# Substitutions at the interface of a nanobody with a Mycolicibacterium helix-turn-helix protein

The target was a DNA-binding helix-turn-helix protein from Mycolicibacterium, or possibly one domain of it. The site was a largely helical surface on which aliphatic side chains lay among charged, mostly acidic ones. The binder was a nanobody (VHH) of 113 residues.

Target sequence: MATLAIDRLTEAEAARVASLEELKAILVDAENRDVKREEFSELFALSIRVLELDQESAAKLFKTSRPTISRWAAGLSAPHILGRPAVFRALRKVANDRLRQHTASVVDASA

Starting binder sequence: QVQLVESGGGLVQPGRSLRLSCAASGYAFSIPRMAWYRQAPGKQRELVASILSTGFTVYADSVKGRFTISRDNGKNTVYLQMNSLKPEDTAVYYCNVDFVEYWGQGTQVTVSS

Co-folded model of the target and the binder:
Amino acid sequence: MATLAIDRLTEAEAARVASLEELKAILVDAENRDVKREEFSELFALSIRVLELDQESAAKLFKTSRPTISRWAAGLSAPHILGRPAVFRALRKVANDRLRQHTASVVDASA
Amino acid sequence: QVQLVESGGGLVQPGRSLRLSCAASGYAFSIPRMAWYRQAPGKQRELVASILSTGFTVYADSVKGRFTISRDNGKNTVYLQMNSLKPEDTAVYYCNVDFVEYWGQGTQVTVSS
Repeated sequence: MATLAIDRLTEAEAARVASLEELKAILVDAENRDVKREEFSELFALSIRVLELDQESAAKLFKTSRPTISRWAAGLSAPHILGRPAVFRALRKVANDRLRQHTASVVDASA
Repeated sequence: QVQLVESGGGLVQPGRSLRLSCAASGYAFSIPRMAWYRQAPGKQRELVASILSTGFTVYADSVKGRFTISRDNGKNTVYLQMNSLKPEDTAVYYCNVDFVEYWGQGTQVTVSS
């Protein structure tokens, strides 16, 4: 059974894993506090970039429209303040799924 | 064109301190996230610390309690105060903004007797 095989990742894969781990820490904090509109848009845009979510995928994830996703990222609108923790939690779960994909890929290659 | 200029590195003895600076130019407004990475010879580049425009910070476990990241939003400048330096902190230190794949030349930190 392989211990964490991060040291065997390519430089690009290791950088991506590190970015996903940092994003997770940011999102855990964000889902547990009040995040005002300006900060929501900054964190949302950073998350979309790191997770490589296109507008259609994000719209499906949040059950909204592509123009709404664009407005959230641009700071022109935001979900109701009570709904913002759920957005961050969903983004954190996507980050976890990306990390599991990297771990699964490394384990499969070693088999 | 965006430019990142790191400074403040040097040769110091274990237990001493250094303060790194990185100025980011080419931006019209505050950068949401700034970070310090390091790369030791033969090792992969690793995150040291990051800071959001709001002040939220993330630290690598190996530097917690010894390093402090800070920023001046008006100047788009990030700092790294490195206290209680150890030989294993020896590396080239790079700054980075917003998770983009753009790196400056870095600044060398060498901790040695």

Binding was never measured, and all structures and outcomes described here were computed. Residues are numbered sequentially along each chain, not by an antibody scheme.

In the starting model, binder R33, L47 and S50 surrounded target E22. CDR2 covered target A25, I26, D29 and E39, while CDR3 reached target S19, L46, R49 and V50. Each design was made by substitution in the running best, initially the starting binder, and its changes were carried forward only where stated.

## CDR2 and CDR3 against the target helices

The first design was F56Y/F99P. F56 in CDR2 had rested on target A25, I26 and D29, and F99 in CDR3 on target S19, E22, L46 and V50. Under these substitutions, the interface was predicted to become much weaker. The binder could not be placed reliably, so no new contacts could be assigned. Proline removes an aromatic ring and constrains the backbone, but either substitution could have been responsible.

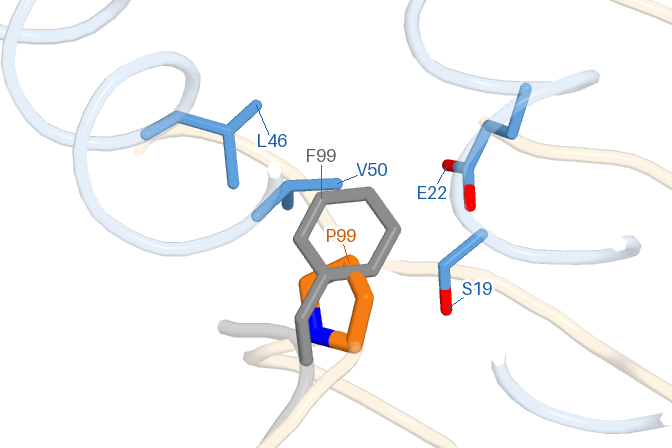
F99P beside target S19, E22, L46 and V50, with the old side chain in gray, the new one in orange and target residues in blue. Each close-up shows one of several predicted models, with close polar atoms joined by dashes; a bond that most other predictions lack is treated as absent in the text.

S50H/T54Y changed two CDR2 hydroxyl residues: S50 had hydrogen-bonded to target E22, and T54 had both hydrogen-bonded to and lain against target E39. As for this pair, the binder ended up binding far worse in the prediction. No dependable model of the complex emerged. Rings may have been too bulky where short side chains met the carboxylates, although the two effects were not separated.

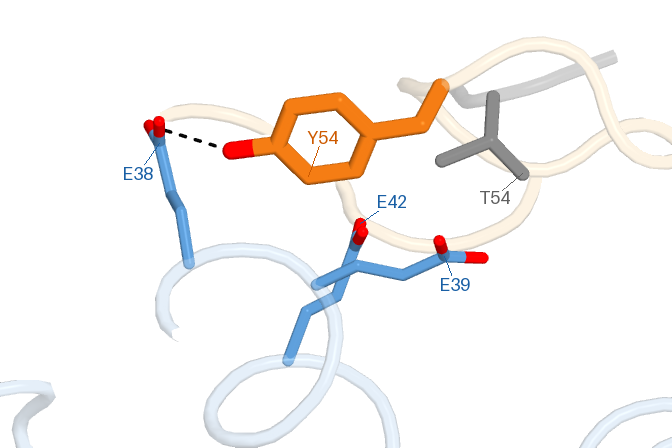
T54Y shown with target E38, E39 and E42.

S53V replaced a CDR2 serine that had hydrogen-bonded to target E42. Against the running best, it was predicted to leave the nanobody a poorer binder. V53 only grazed E42. Binder Y37 gained a hydrogen bond to target E22, but binder P32 lost target E42, and binder D98 lost its contacts with target L46 and R49. Valine cannot hydrogen-bond through its side chain and was probably a poor neighbor for a carboxylate.

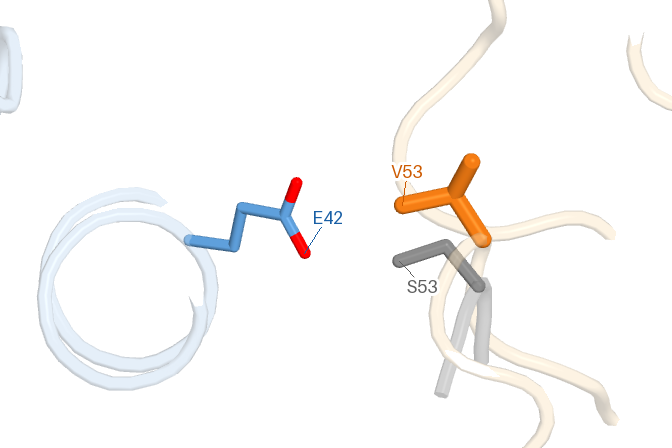
S53V shown with target E42.

S50T/F99L altered the serine bonded to target E22 and the phenylalanine lying on target S19, E22, L46 and V50. In silico, this variant's affinity declined relative to the running best. Both new residues kept those partners, and T50 also pressed against E22. Binder Y37 gained a hydrogen bond to E22, binder D98 traded its earlier contacts for a salt bridge with target R49, and binder F56 lost target A25. Leucine may have filled the space less well, or the added threonine methyl may have crowded E22.

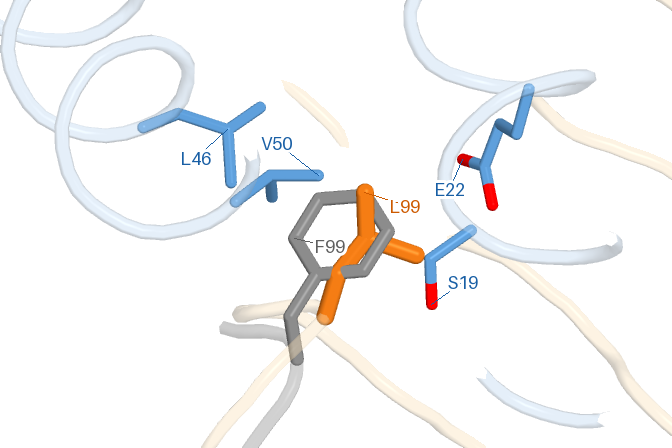
F99L among target S19, E22, L46 and V50.

## CDR1 and the hydrophobic face of CDR2

P32V changed a CDR1 proline that had touched target E42 and L46. With this substitution engineered in, the target was predicted to find the binder a tighter partner, and the design became the running best. V32 retained only the E42 contact, so the contacts did not explain the gain. Release of the proline's backbone constraint may have let the loop settle more favorably.

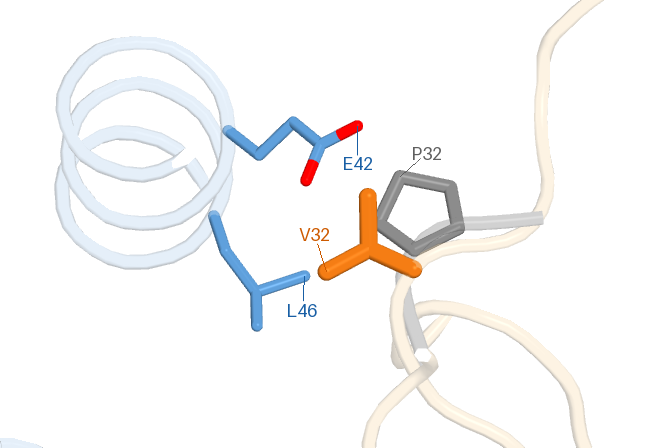
P32V beside target E42 and L46.

F56Y, now made alone, added a hydroxyl to the ring that covered target A25, I26 and D29. Under F56Y, the modelled interface became weaker. Y56 kept I26 and D29 but lost A25, while binder Y37 gained a hydrogen bond to target E22. Accommodating the hydroxyl may have displaced the ring.

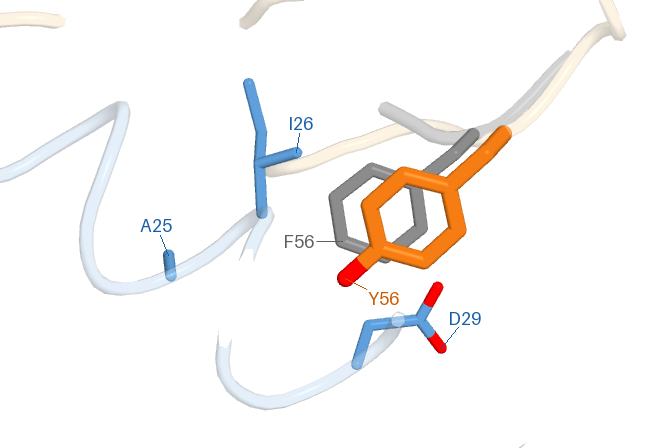
F56Y against target A25, I26 and D29.

L52Y replaced the CDR2 leucine that sat against target I26. In this case, the binder ended up with far worse predicted binding. Y52 still reached I26, but the binder shifted on the target, and its framework residue L47 lost contact with target E22. The larger ring probably did not fit without moving the surrounding interface.

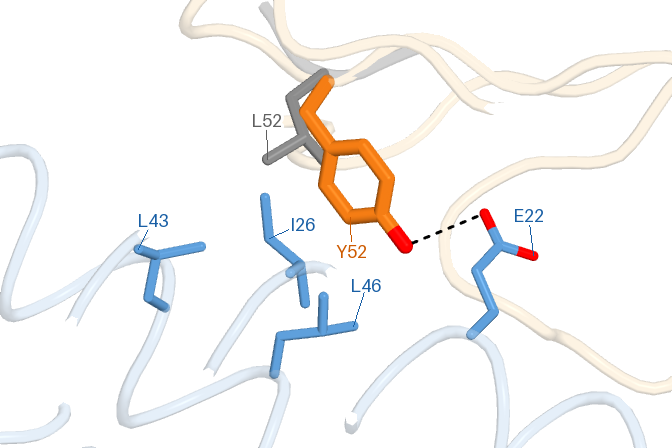
L52Y shown with target E22, I26, L43 and L46.

Y27S/V32I combined two CDR1 substitutions, at a tyrosine that had only brushed target R49 and a valine that had touched target E42. Against the running best, the pair was predicted to make a poorer binder. S27 had no persistent contact with the target, and I32 remained on E42. These small differences did not explain the decline or show which substitution caused it.

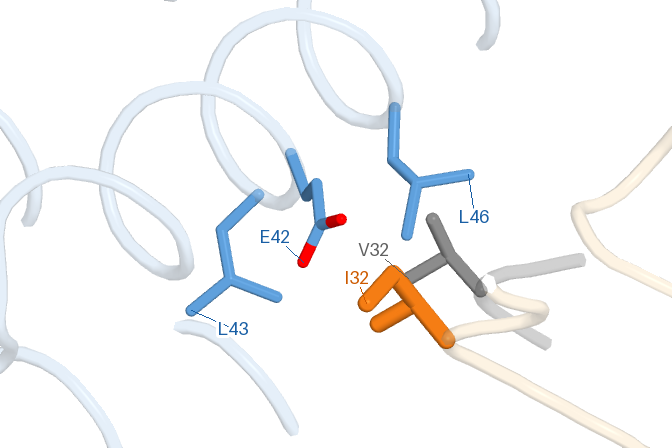
V32I near target E42, L43 and L46.

V58Y enlarged a CDR2 residue that had made only marginal contact with target E22 and A25 in the running best. In silico, the variant's affinity declined sharply. Y58 lay against A25, while binder F56 lost that contact and binder D98 lost target L46. The tyrosine may have intruded on space used by F56. New hydrogen bonds from binder Y37 to target E22 and from binder S53 to target E42 evidently did not compensate.

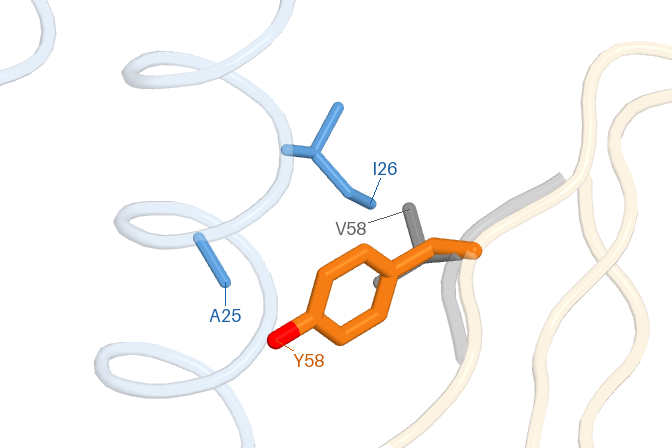
V58Y with target A25 and I26, the old binder superimposed on the new pose.

## The phenylalanine positions of CDR2 and CDR3

F56I put a β-branched aliphatic residue in place of the ring on target A25, I26 and D29. With F56I engineered in, the target was expected to find the binder an essentially unchanged partner, and the running best kept F56. I56 made only glancing contact with target D29 and R33. However, binder V58 settled onto target A25, and binder S50 and Y37 gained packing and a hydrogen bond, respectively, with target E22. These adjustments may have offset the missing ring.

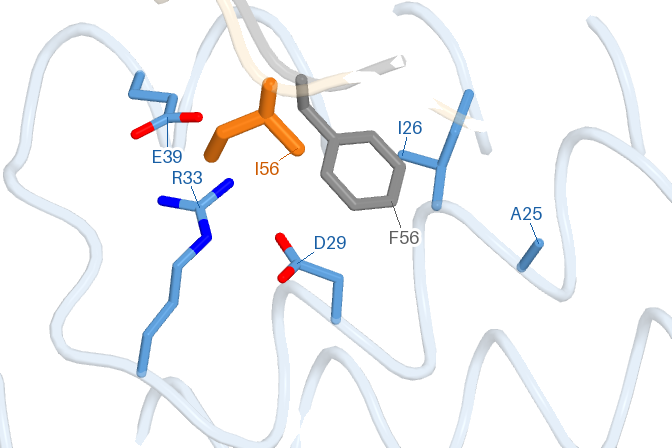
F56I shown with target A25, I26, D29, R33 and E39.

V32F/F56L changed both the valine beside target E42 and the phenylalanine on target A25, I26 and D29. Under this pair, the predicted interface became much weaker. F32 had no lasting partner, L56 lay against target R33, and the binder moved. Binder L52 lost target I26 and binder D98 lost target L46, while binder Y37 engaged target E22 and the backbone of A18. Excess bulk at position 32, altered shape at position 56, or both could have driven the rearrangement.

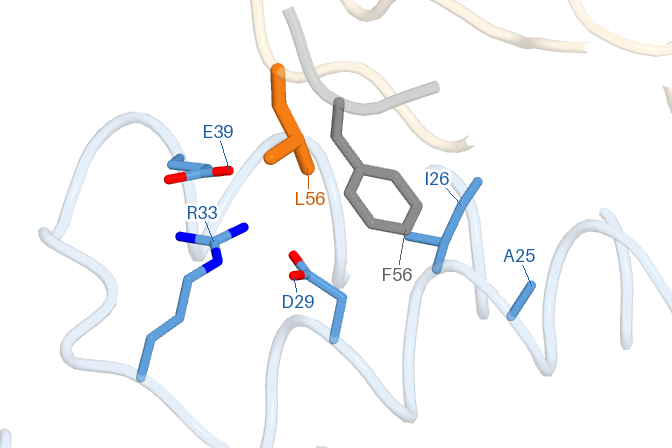
F56L shown with target A25, I26, D29, R33 and E39.

F99S placed a small polar residue where the CDR3 ring had spanned target S19, E22, L46 and V50. As for this design, the binder ended up binding far worse in the model. Its position on the target could no longer be determined with confidence. Because the substitution was made alone, it suggested that F99 was an anchor, probably through burial of the hydrophobic surface of target L46 and V50.

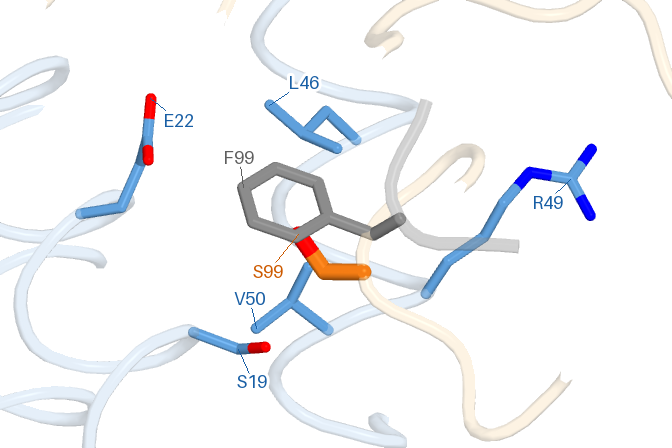
F99S among target S19, E22, L46, R49 and V50.

F56Y/F99P was then made on the V32 background, where F56 still touched target A25, I26 and D29, and F99 touched target S19, E22, L46 and V50. Against the running best, it was predicted to leave a far poorer binder. In a shifted complex, Y56 lost A25 and P99 retained only L46 and V50. Binder D98 lost target L46 but formed a salt bridge with target R49, and binder Y37 hydrogen-bonded to target E22. The decline exceeded that of F56Y alone, which implied an additional cost from the proline.

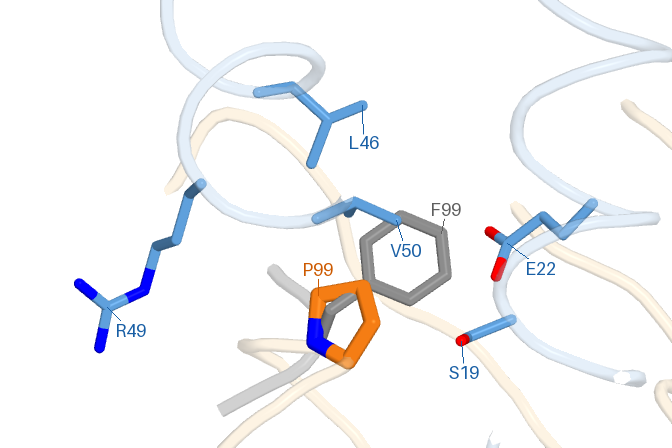
F99P among target S19, E22, L46, R49 and V50.

## Packing around target I26 and R49

L52I exchanged the leucine on target I26 for its β-branched isomer. In silico, affinity improved over the running best, and L52I was carried forward with P32V. I52 stayed on I26, and binder T54 regained the hydrogen bond to target E39 seen in the starting model. Unlike tyrosine, isoleucine added no volume, and its branching may have positioned the adjoining loop more favorably.

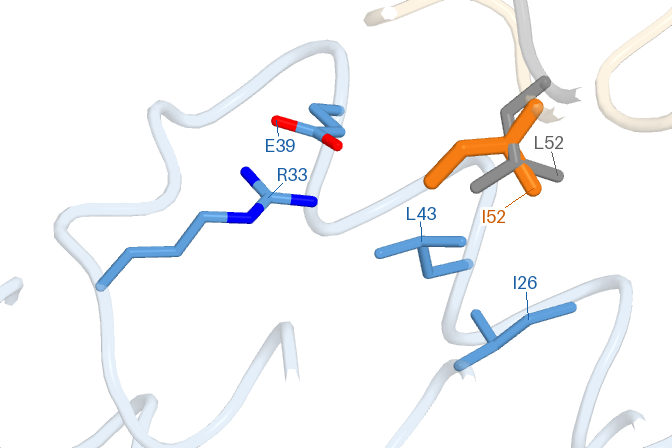
L52I shown with target I26, R33, E39 and L43.

V100Y changed a CDR3 valine that had scarcely reached target R49. With this substitution in place, the target was predicted to find the binder a looser partner. Y100 made fuller contact with R49, so the contacts alone did not account for the result. The larger residue may have suited the conformation of the short loop less well.

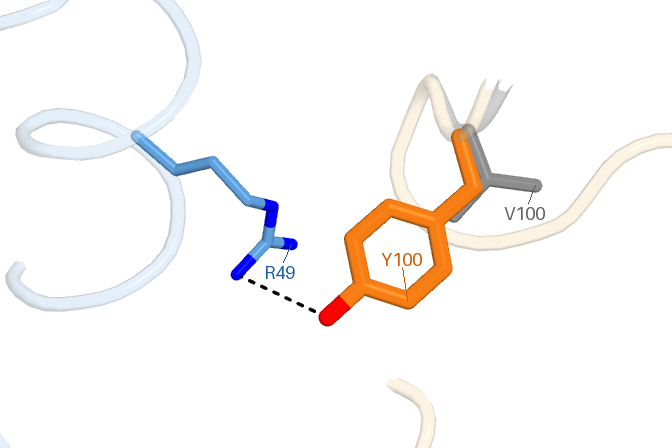
V100Y beside target R49.

F56L was made alone on the V32/I52 background, replacing the ring over target A25, I26 and D29. Under F56L, the computed interface became much weaker. L56 retained only D29, and binder T54 lost both its hydrogen bond and its packing with target E39, although binder R33 gained packing with target E22. Since isoleucine had been tolerated, the loss probably reflected side-chain shape or the new I52 background more than a strict need for an aromatic ring.

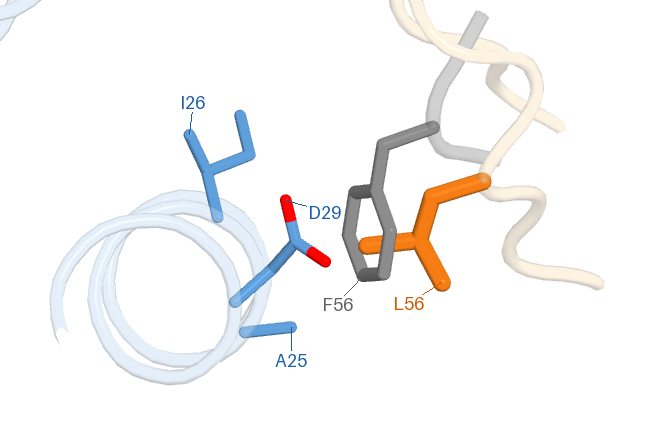
F56L against target A25, I26 and D29.

F56M introduced a flexible, unbranched side chain at the same contact with target A25, I26 and D29. With methionine, the binder ended up with far worse predicted binding. M56 kept I26 and D29 and lost A25, a modest change that did not fully explain so large an effect. A flexible chain may have covered this surface less effectively than a rigid ring.

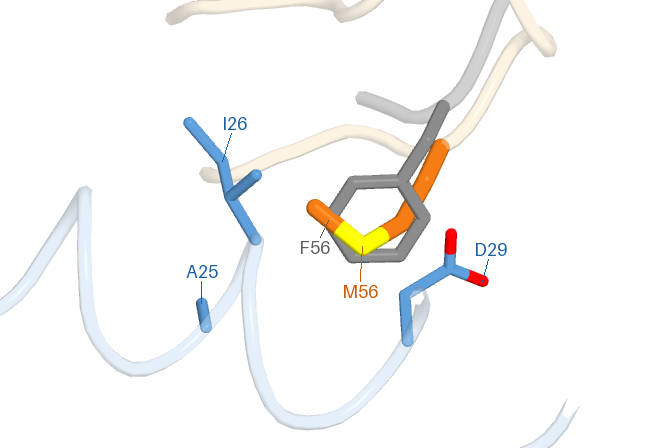
F56M against target A25, I26 and D29.

## The tip of CDR2

S53R/T54S changed a serine that had by then only skimmed target E42 and a threonine that had hydrogen-bonded to and rested on target E39. Against the running best, the pair was predicted to make a better binder, and both substitutions were kept. R53 formed salt bridges with target E38 and E42, while S54 hydrogen-bonded to target R33 and E39. A long cationic side chain plausibly suited this acidic patch, and serine preserved a small hydroxyl beside it, but neither substitution was tested alone.

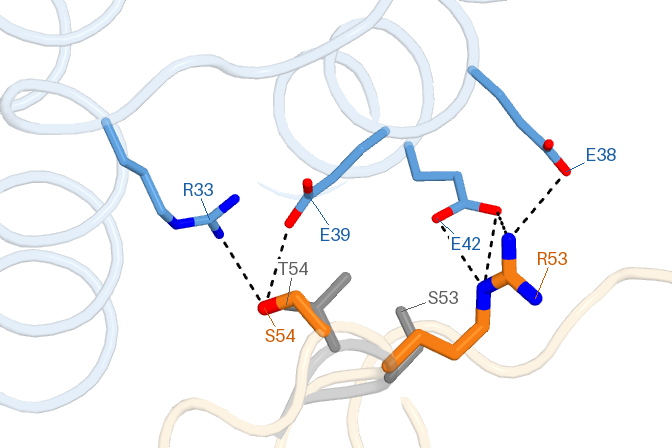
S53R and T54S with target R33, E38, E39 and E42.

## The interface as a whole

The best design overall was P32V/L52I/S53R/T54S. It was predicted to bind far better than the starting nanobody, and its interface was modelled with confidence.

Final binder sequence: QVQLVESGGGLVQPGRSLRLSCAASGYAFSIVRMAWYRQAPGKQRELVASIIRSGFTVYADSVKGRFTISRDNGKNTVYLQMNSLKPEDTAVYYCNVDFVEYWGQGTQVTVSS

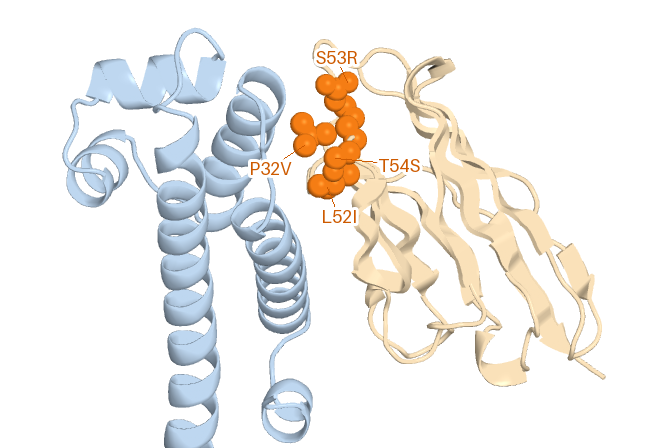
The whole final complex, with the target in pale blue, the binder in pale orange and the side chains that differ from the start as orange spheres.

The predictions favored closely fitted hydrophobic residues at three binder positions: phenylalanine at 99 over target L46 and V50, isoleucine at 52 against target I26, and phenylalanine at 56 across target A25, I26 and D29. Only isoleucine matched phenylalanine at position 56, and it was tested only alongside L52. Valine was preferred to proline at binder position 32.

Around this packing, the favored design complemented the target's carboxylates. Binder R33 and S50 met target E22 with a salt bridge and a hydrogen bond, while binder R53 and S54 together supplied positive charge and a small hydroxyl to target E38, E39 and E42.

The predictions argued against serine at binder position 99, valine at 53, leucine or methionine at 56, and tyrosine at 52, 56, 58 or 100. An added contact was a poor guide by itself, since the hydrogen bond from binder Y37 to target E22 appeared repeatedly without any predicted gain. Overall, the models favored keeping both phenylalanines, avoiding extra bulk beside them, and presenting cationic or small hydroxyl side chains to the target's glutamates.